# Nanobody replacements against a bacterial DUF6972 protein

The starting design was a nanobody (VHH) that lay against a bacterial DUF6972 domain-containing protein, using its CDR loops and one face of its framework.

Target: MAYELKHIPKSIEGTPAAERLITREGAAHVFPDMATLARVENAIFEGGQFTGAIVRGGTVTERFGMMFKTPIGYRIAADGSRIPLYYGEAKISANGPYHVMPRIGPAR

Starting nanobody: QVQLAESGGGLVQPGGSLRLSCSASGGFNFKYYMGWYRQAPGKQRELVASILNRTNPITNYADSVKGRFTISRDNVEKRVYLEMNNLKPEDTAVYYCNAKGSLGQYWGQGTQVTVSS

A model of the two together, with the target as the first chain:
């Protein structure tokens, strides 16, 4: 069974899915490319910190993340702004896909 | 292609112990995230224990198993273990090994654990 990142197209700058998300929501957090996403995932699993677990309806969601020295992604808004992001987060759920995204900082 | 295989399940009396083992094939490295999950009939699959394998490993346990179960890893033999002590009837389930990393996630076929008098 292979990795299921249902949000990979939305998570990569310049894809049609990311552009639709920016139009619909006004902004999106994206990685510049797949290579960066993969490197950030590896770094989080090798050296990230556990930042919490949430149990909801018997389903556990674990969160891991770390700060990076250089930008790993960007917040891109419909007005054209492109703001660098330095925090990577992996969210791991018991019964679904996991995903990695760039953020300003840890969730909650 | 990665294949995970669980072993060590069986029938045991309450208060007994079992050790589950998970091995991987296809060149997979247990370097990242490994988890044990379980599913009883009619219930959703739930986390039992997880380990983030690093120099200083990070482990998490479901509240229902804390103090009784221990997750561990053997990097030389490429195995992950779940040591289960003081087993209770409510621990009866199929136990699954899970691995995540390199933009992938993998499940084993499961091993039955039955705790009954």
């Amino acid at each position: 069974m292979a990795y299921e990142l249902k949000h990979i197209p939305k998570s990569i700058e310049g894809t049609p899915a990311a552009e639709r998300l920016i139009t619909r929501e006004g902004a999106a957090h994206v990685f510049p490319d797949m290579a960066t996403l993969a490197r950030v995932e590896n770094a989080i699993f090798e050296g990230g910190q556990f930042t919490g677990a949430i149990v909801r309806g018997g389903t556990v969601t674990e969160r891991f993340g770390m700060m990076f020295k250089t930008p790993i992604g960007y917040r891109i808004a419909a007005d054209g702004s492109r703001i660098p992001l330095y925090y990577g987060e992996a969210k791991i759920s018991a019964n679904g896909p996991y995903h990695v995204m760039p953020r300003i900082g840890p969730a909650r | 292609q990665v294949q995970l295989a669980e072993s060590g399940g069986g029938l045991v009396q309450p208060g007994g112990s079992l050790r589950l083992s998970c091995s991987a094939s296809g060149g997979f490295n247990f370097k990242y995230y490994m988890g044990w999950y379980r599913q009883a009939p009619g219930k959703q699959r739930e986390l039992v224990a997880s380990i983030l394998n690093r120099t200083n490993p990070i482990t998490n346990y479901a509240d229902s198993v804390k103090g009784r179960f221990t997750i561990s890893r053997d990097n030389v033999e490429k195995r992950v273990y779940l040591e289960m002590n003081n087993l209770k009837p409510e621990d009866t389930a199929v136990y699954y090994c899970n691995a995540k990393g390199s933009l992938g996630q993998y499940w084993g076929q499961g091993t039955q654990v039955t705790v009954s008098s």

Numbering is sequential along each chain, not an antibody scheme. All structures were predicted, and every binding outcome was computed from them rather than measured.

Binder Y33, S50 and N60 hydrogen-bonded to E62 on a target strand. CDR2 covered target F45, F50 and F64, CDR3 ran past target I92 and Y98 to the helix carrying E41, and the framework met the target loop at A94 and N95. Each mutant was built on and compared with the best design so far, called the template.

## 1. K100I

Binder K100, in CDR3, rested against target I92 and Y98. Replacing it with isoleucine increased predicted affinity, and this mutant became the template.

I100 kept those neighbours and added target F45, so this greasy patch probably suited a branched hydrocarbon better than a charged lysine. Binder Y32 gained a hydrogen bond to target N42, and binder Q105 to the backbone of target Y98. The backbone bonds from binder R45 to target N95 and binder S102 to target E41 were lost.

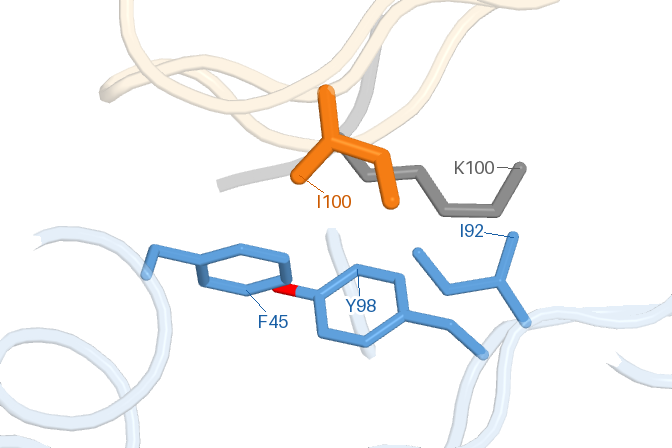
K100I beside target F45, I92 and Y98, with the old side chain gray, the new one orange and target residues blue. Only one of the repeated predictions is pictured each time, with dashes for its possible hydrogen bonds; the text follows the consensus of the predictions, so the two can differ.

## 2. Q105I

In CDR3, Q105 lay against target Y98 and hydrogen-bonded to its backbone. With isoleucine there, predicted affinity decreased sharply.

No reliable binding pose emerged. Isoleucine's side chain cannot hydrogen-bond, which may have left CDR3 poorly anchored.

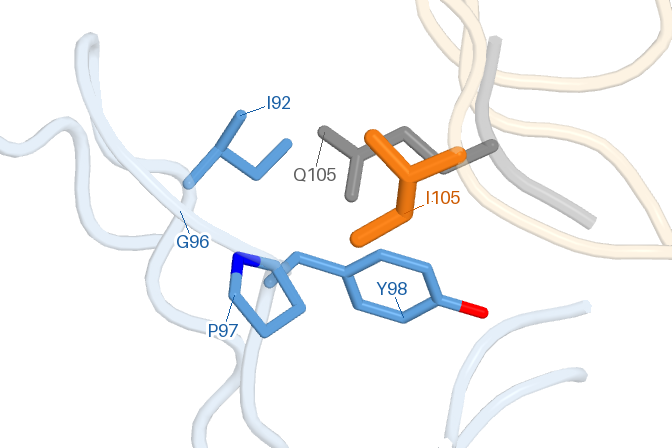
Q105I laid onto the template's pose, near target I92, G96, P97 and Y98.

## 3. Q105A

The same glutamine, with its hold on target Y98, was shortened to alanine. Predicted affinity fell steeply.

The binder again could not be placed with confidence. Since a small side chain fared like a bulky one, the likelier cause was losing glutamine's reach and polar amide, rather than crowding.

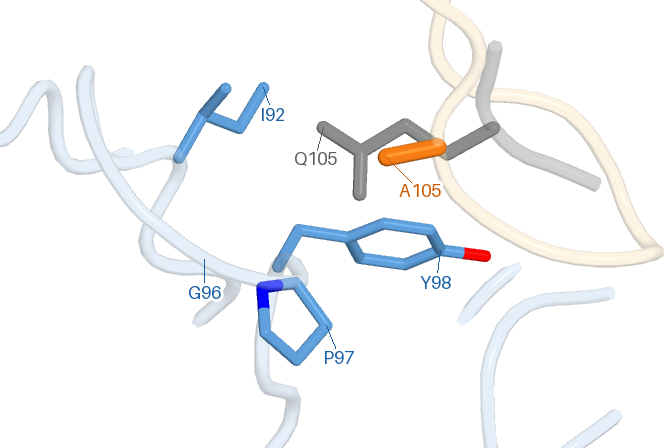
Q105A laid onto the template's pose, near target I92, G96, P97 and Y98.

## 4. Y33S, S50D, I58N

Binder Y33 (CDR1) and S50 (CDR2) hydrogen-bonded to target E62, and the Y33 ring also touched target F64 and I92. I58, in CDR2, only grazed target G48 and F50. Together, the replacements caused a large decrease in predicted affinity.

The modelled complex was too uncertain to read. Removing the ring and putting an acid beside target E62 were both plausible causes.

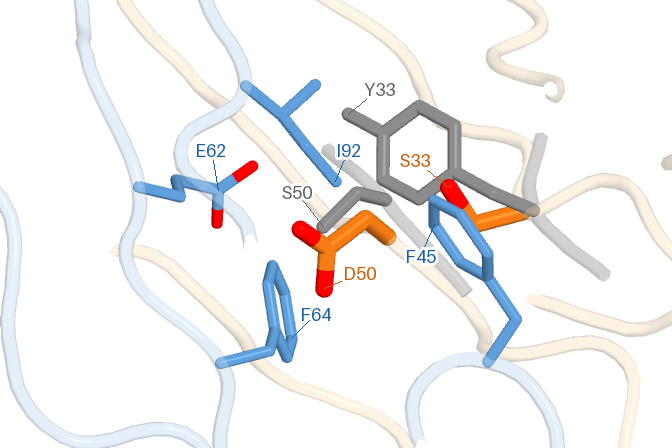
Y33S and S50D with target F45, E62, F64 and I92.

## 5. S50T, L52E, I58M

Within CDR2, S50 bonded to target E62, L52 leaned on target F45 and F64, and I58 brushed target G48 and F50. This mutant's predicted affinity dropped far below the template's.

It had no dependable pose. Burying the charge of L52E against phenylalanines would be costly, although that replacement was not tested alone.

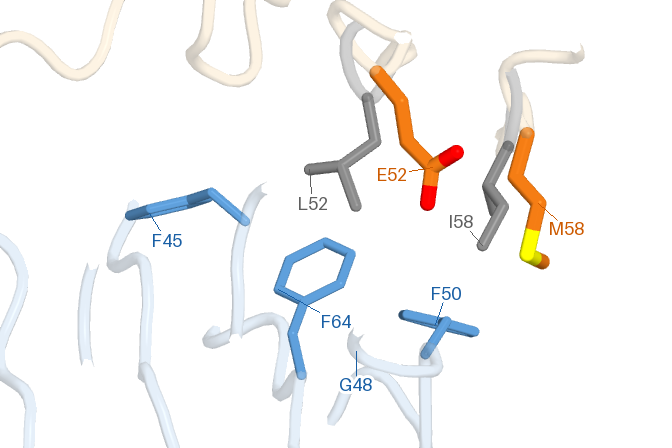
L52E and I58M laid onto the template's pose, near target F45, G48, F50 and F64.

## 6. R54T, I58L, Q105E

Binder R54, in CDR2, lay along target E46 and G47 and hydrogen-bonded to the backbone of target G48. I58 was at the fringe of target F50, and Q105 held target Y98. Predicted affinity decreased greatly.

No trustworthy pose was found. Threonine lacks arginine's reach, and glutamate cannot donate a hydrogen bond as glutamine does, so either could have loosened the grip on the target backbone.

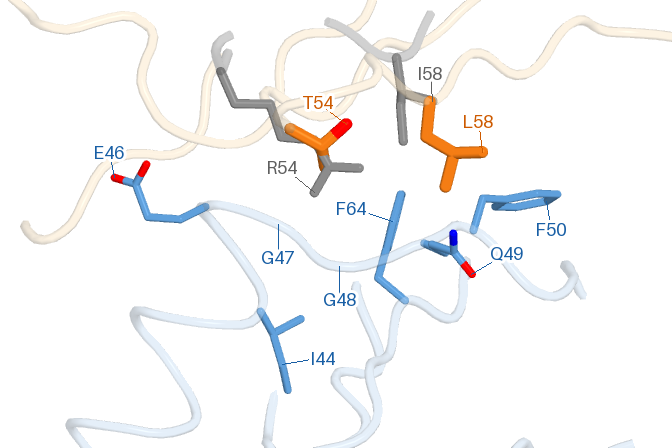
R54T and I58L with target E46, G47, G48, F50 and F64.

## 7. Y33S

Here the only replacement was at Y33, which bonded to target E62 and covered target F64 and I92. The result was a steep decrease in predicted affinity.

The binder's placement became uncertain, so Y33S alone was enough to produce an outcome like that of mutant 4. Serine keeps a hydroxyl, but was probably too short to reach the glutamate or cover the hydrophobic surface.

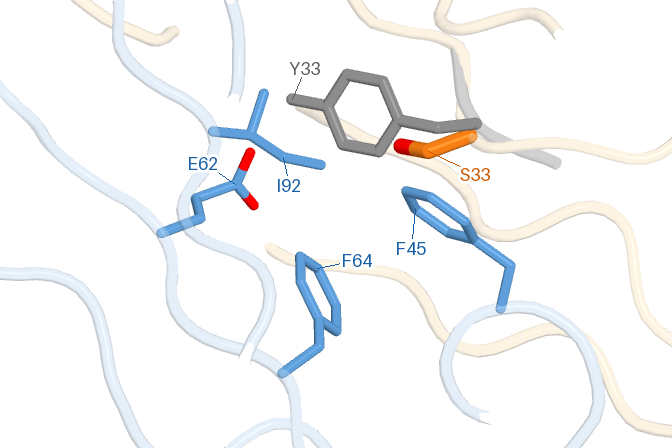
Y33S laid onto the template's pose, near target F45, E62, F64 and I92.

## 8. Y33R, S50R, L103W

Y33 and S50, both partners of target E62, became arginines, while L103, a CDR3 residue without a consistent target contact, became tryptophan. Predicted affinity went down by a wide margin.

There was no credible pose to inspect. Arginine complements glutamate in charge, but a pair of them may have crowded the site, and the tryptophan added further bulk.

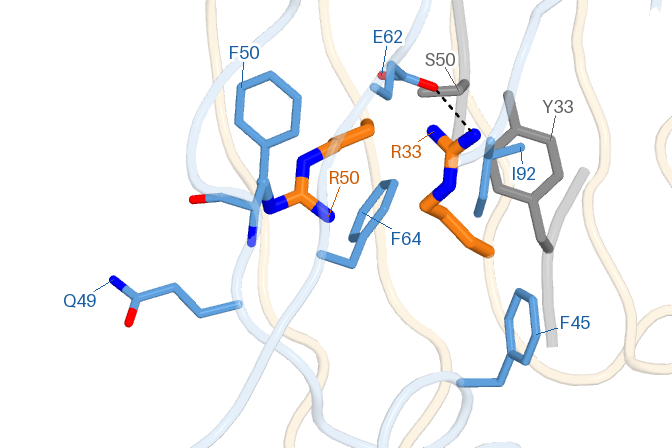
Y33R and S50R with target F45, F50, E62, F64 and I92.

## 9. Y32L, S50K, I100L

Binder Y32, in CDR1, bonded to target N42 and touched target F45. S50 bonded to target E62, and I100 sat against target F45, I92 and Y98. The combination decreased predicted affinity heavily.

The pose was again unresolved. Lysine may have been too long for serine's place, though every S50 replacement came with others and none could be blamed individually.

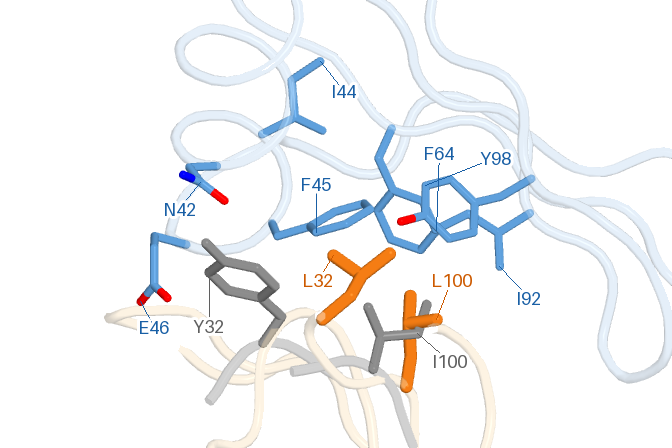
I100L and Y32L with target N42, F45, I92 and Y98.

## 10. G104A

G104, in CDR3, made only glancing contact with target M1 and A2. Alanine brought a large increase in predicted affinity and was carried into the template.

The A104 backbone hydrogen-bonded to target Y98, as glycine's had in the starting design. The backbone bonds from binder R45 to target N95 and binder S102 to target E41 returned, and binder L103 settled against target L37. Alanine restricts backbone motion, so it probably steadied the loop in a shape that fitted.

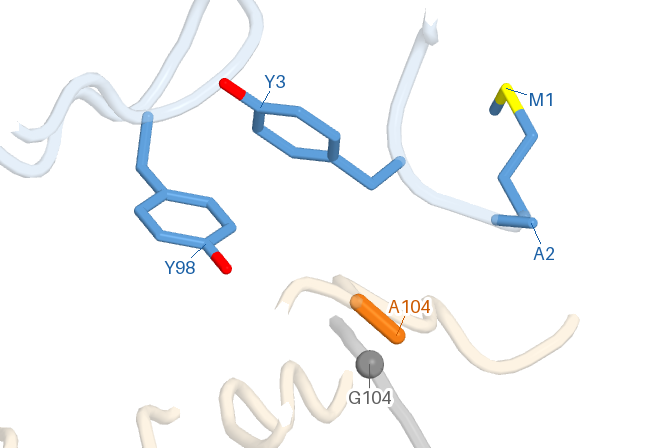
G104A with target M1, A2, Y3 and Y98.

## 11. L103F, Y106F

Binder L103 now touched target L37 and A38, with its backbone bonded to target E41, whereas Y106 had no steady partner. Phenylalanine at both CDR3 positions decreased predicted affinity.

F103 kept those contacts, reached target M34 and added a backbone bond to target Y98, while F106 stayed out of contact. Binder R45 and W107 came against target A94, but R45 lost its bond to target N95. The larger ring may have shifted the binder, so extra contacts did not mean a better fit.

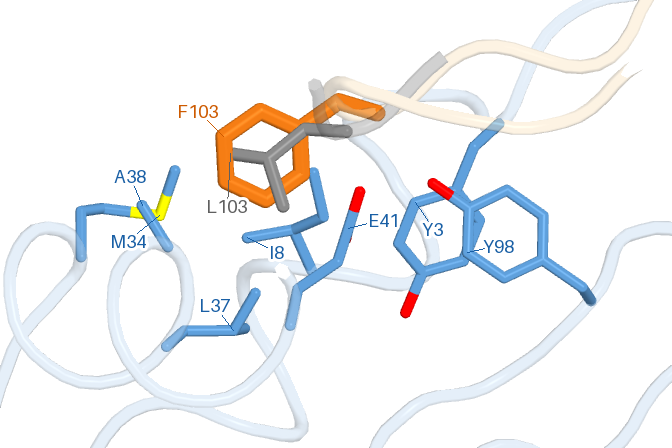
L103F with target M34, L37, A38, E41 and Y98.

## 12. Y33R, I100V, A104R

Y33 bonded to target E62 beside target F64 and I92, I100 met target F45, I92 and Y98, and the A104 backbone bonded to target Y98. Predicted affinity decreased for this mutant.

R33 formed a salt bridge with target E62 and lay against target F45, F64 and I92. V100 kept isoleucine's partners, and R104 kept the backbone bond while reaching target E4. Binder Y32 left target N42 and F45, however, and binder R45 lost its bond to target N95. The salt bridge perhaps could not offset poorer hydrophobic filling.

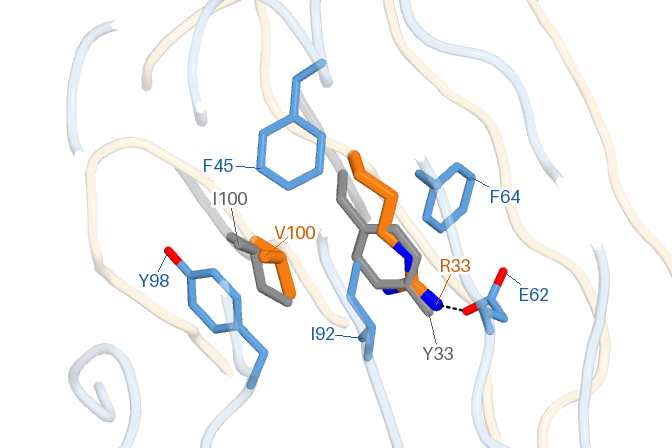
Y33R and I100V with target F45, E62, F64, I92 and Y98.

## 13. N53S

N53, in CDR2, had no lasting contact with the target. Changing it to serine decreased predicted affinity.

Serine made no steady contact either, so the contacts did not explain the result. An effect on loop shape was possible.

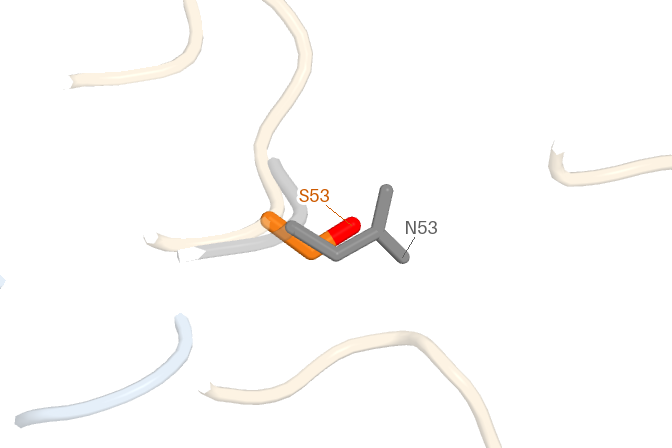
N53S, with no target residue close enough to be drawn.

## 14. I58L, I100Y

In this template, I58 touched target F50 and F64, and I100 rested on target F45, I92 and Y98. A large decrease in predicted affinity followed.

L58 retained only target F50, and Y100 lost target F45. Binder A104 and R45 lost their backbone bonds to target Y98 and N95, respectively. Tyrosine was probably too large for the space and displaced CDR3, though I58L may have contributed.

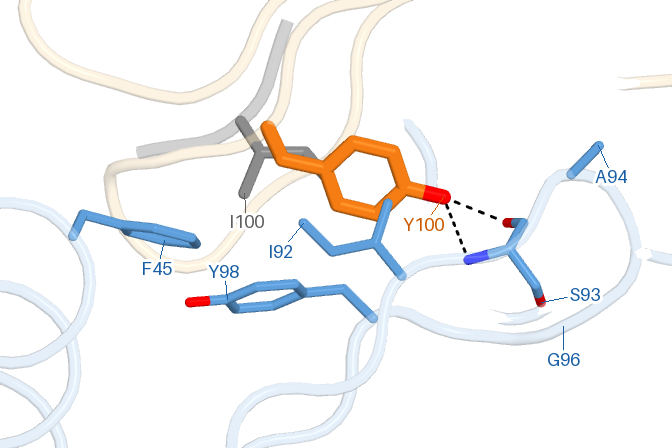
I100Y with target F45, I92, A94 and Y98.

## 15. Y32G, M34L

Binder Y32 bonded to target N42 and lay against target F45 and E46, while binder M34, also in CDR1, had no regular target contact. Predicted affinity increased, and both replacements joined the template.

G32 only skimmed target F45, and L34 stayed off the interface. Binder Y33 gained contact with target F45, while binder I58 left target F50. Removing the ring may have let Y33 settle closer, or leucine may have adjusted the nanobody's core.

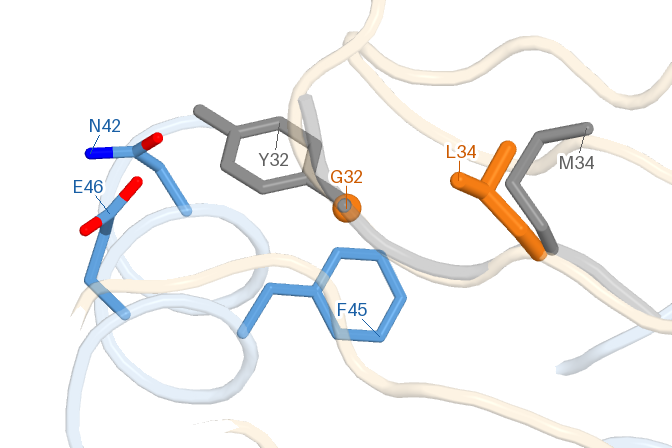
Y32G and M34L with target N42, F45 and E46.

## 16. Y33G, L52F, R54L

Y33 bonded to target E62 amid target F45, F64 and I92, and L52 shared target F45 and F64. R54 lay along target E46 and G47, bonded to the backbone of target G48. These replacements decreased predicted affinity drastically.

No convincing pose remained. Given the Y33S result, removing that ring was a likely cause, perhaps compounded by losing arginine's hydrogen bonding.

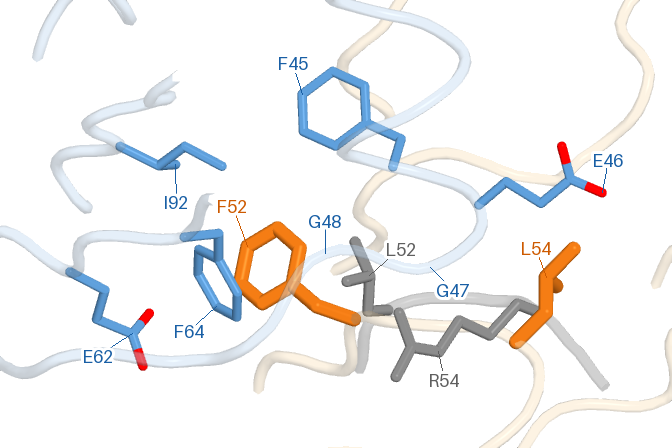
R54L and L52F with target F45, E46, G47, G48 and F64.

## 17. K31L, T55K, I58M

Neither K31 in CDR1 nor T55 in CDR2 touched the target consistently, and I58 now rested against target Q49. Predicted affinity increased, making this mutant the template.

L31 and K55 remained out of contact, but M58 spanned target Q49 and F50. Binder R54 gained a hydrogen bond to the backbone of target F45 and left target G47, while binder L52 moved off target F45. Flexible methionine may have followed the strand better, although no mutant isolated its effect.

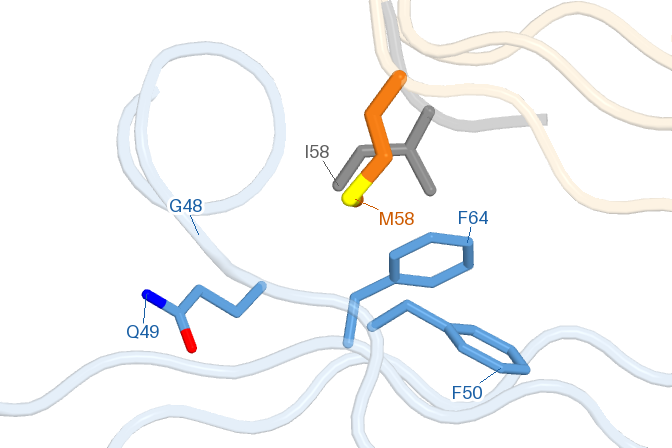
I58M with target G48, Q49, F50 and F64.

## 18. R54Y

R54 hydrogen-bonded to the backbone of target F45 and G48 and lay against target E46. Tyrosine in its place decreased predicted affinity.

Y54 kept only the contact with target E46. Arginine's long, positive, donor-rich side chain probably suited the backbone carbonyls at this helix end, consistent with the mutants containing R54T and R54L.

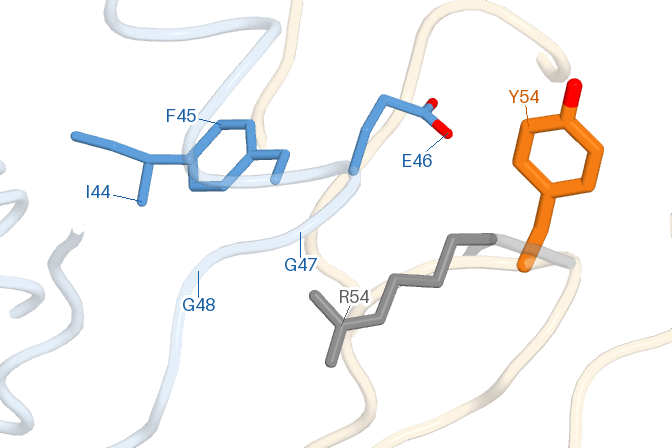
R54Y with target F45, E46, G47 and G48.

## 19. L103V

L103 touched target L37, A38 and E41, with a backbone bond to the last. With valine, predicted affinity was essentially unchanged, and the template was kept.

V103 preserved the bond and the contacts with target L37 and A38. Binder M58 left target Q49, and binder W107 left target Y3. A smaller aliphatic side chain apparently sufficed against this helix.

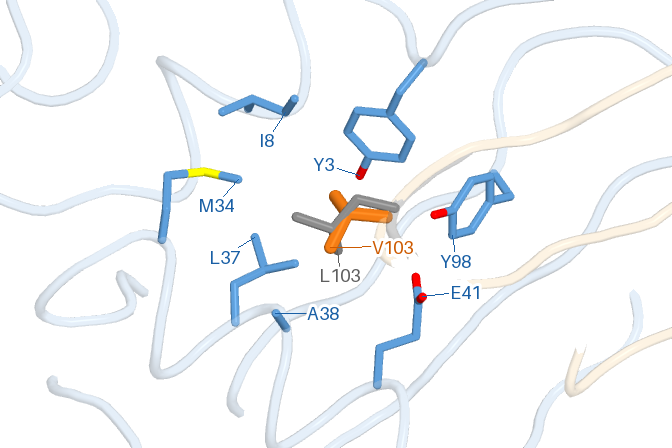
L103V with target L37, A38, E41 and Y98.

## What this target wants from a binder

The best design was mutant 17, carrying K31L, Y32G, M34L, T55K, I58M, K100I and G104A. Its interface was modelled confidently, and its predicted affinity was far above that of the start.

Final nanobody: QVQLAESGGGLVQPGGSLRLSCSASGGFNFLGYLGWYRQAPGKQRELVASILNRKNPMTNYADSVKGRFTISRDNVEKRVYLEMNNLKPEDTAVYYCNAIGSLAQYWGQGTQVTVSS

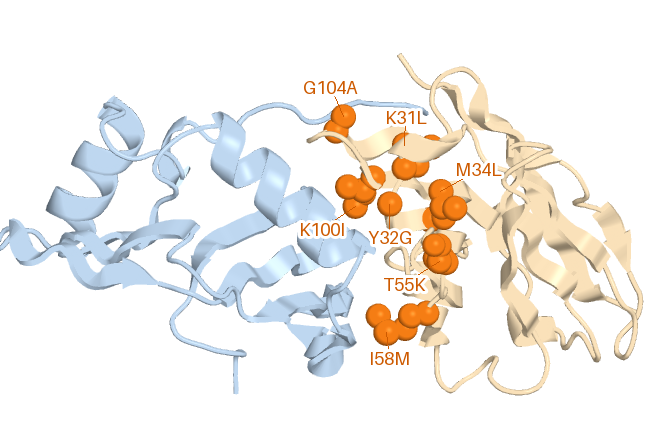
The final complex, with the target pale blue, the binder pale orange and side chains that differ from the start as orange spheres.

The predictions favored hydrophobic cover over target F45, F64, I92 and Y98, supplied by binder Y33, L52 and I100. Y33 also joined binder S50 and N60 in hydrogen-bonding to target E62. At the edge, they favored binder R54 for the target backbone at F45 and G48, with binder M58 fitting along target Q49 and F50.

In CDR3, they favored alanine over glycine at 104, leucine or valine at 103 against the target helix, and backbone bonds to target E41 and Y98. Glutamine was preferred at 105 beside target Y98, although its hydrogen bond was absent from the final model.

Single replacements argued against shrinking binder Y33, making Q105 nonpolar, or introducing R54Y or N53S. Less certainly, because the evidence came from combined replacements, the predictions disfavored charges at binder positions 50 and 52 and aromatic rings at 100 and 103.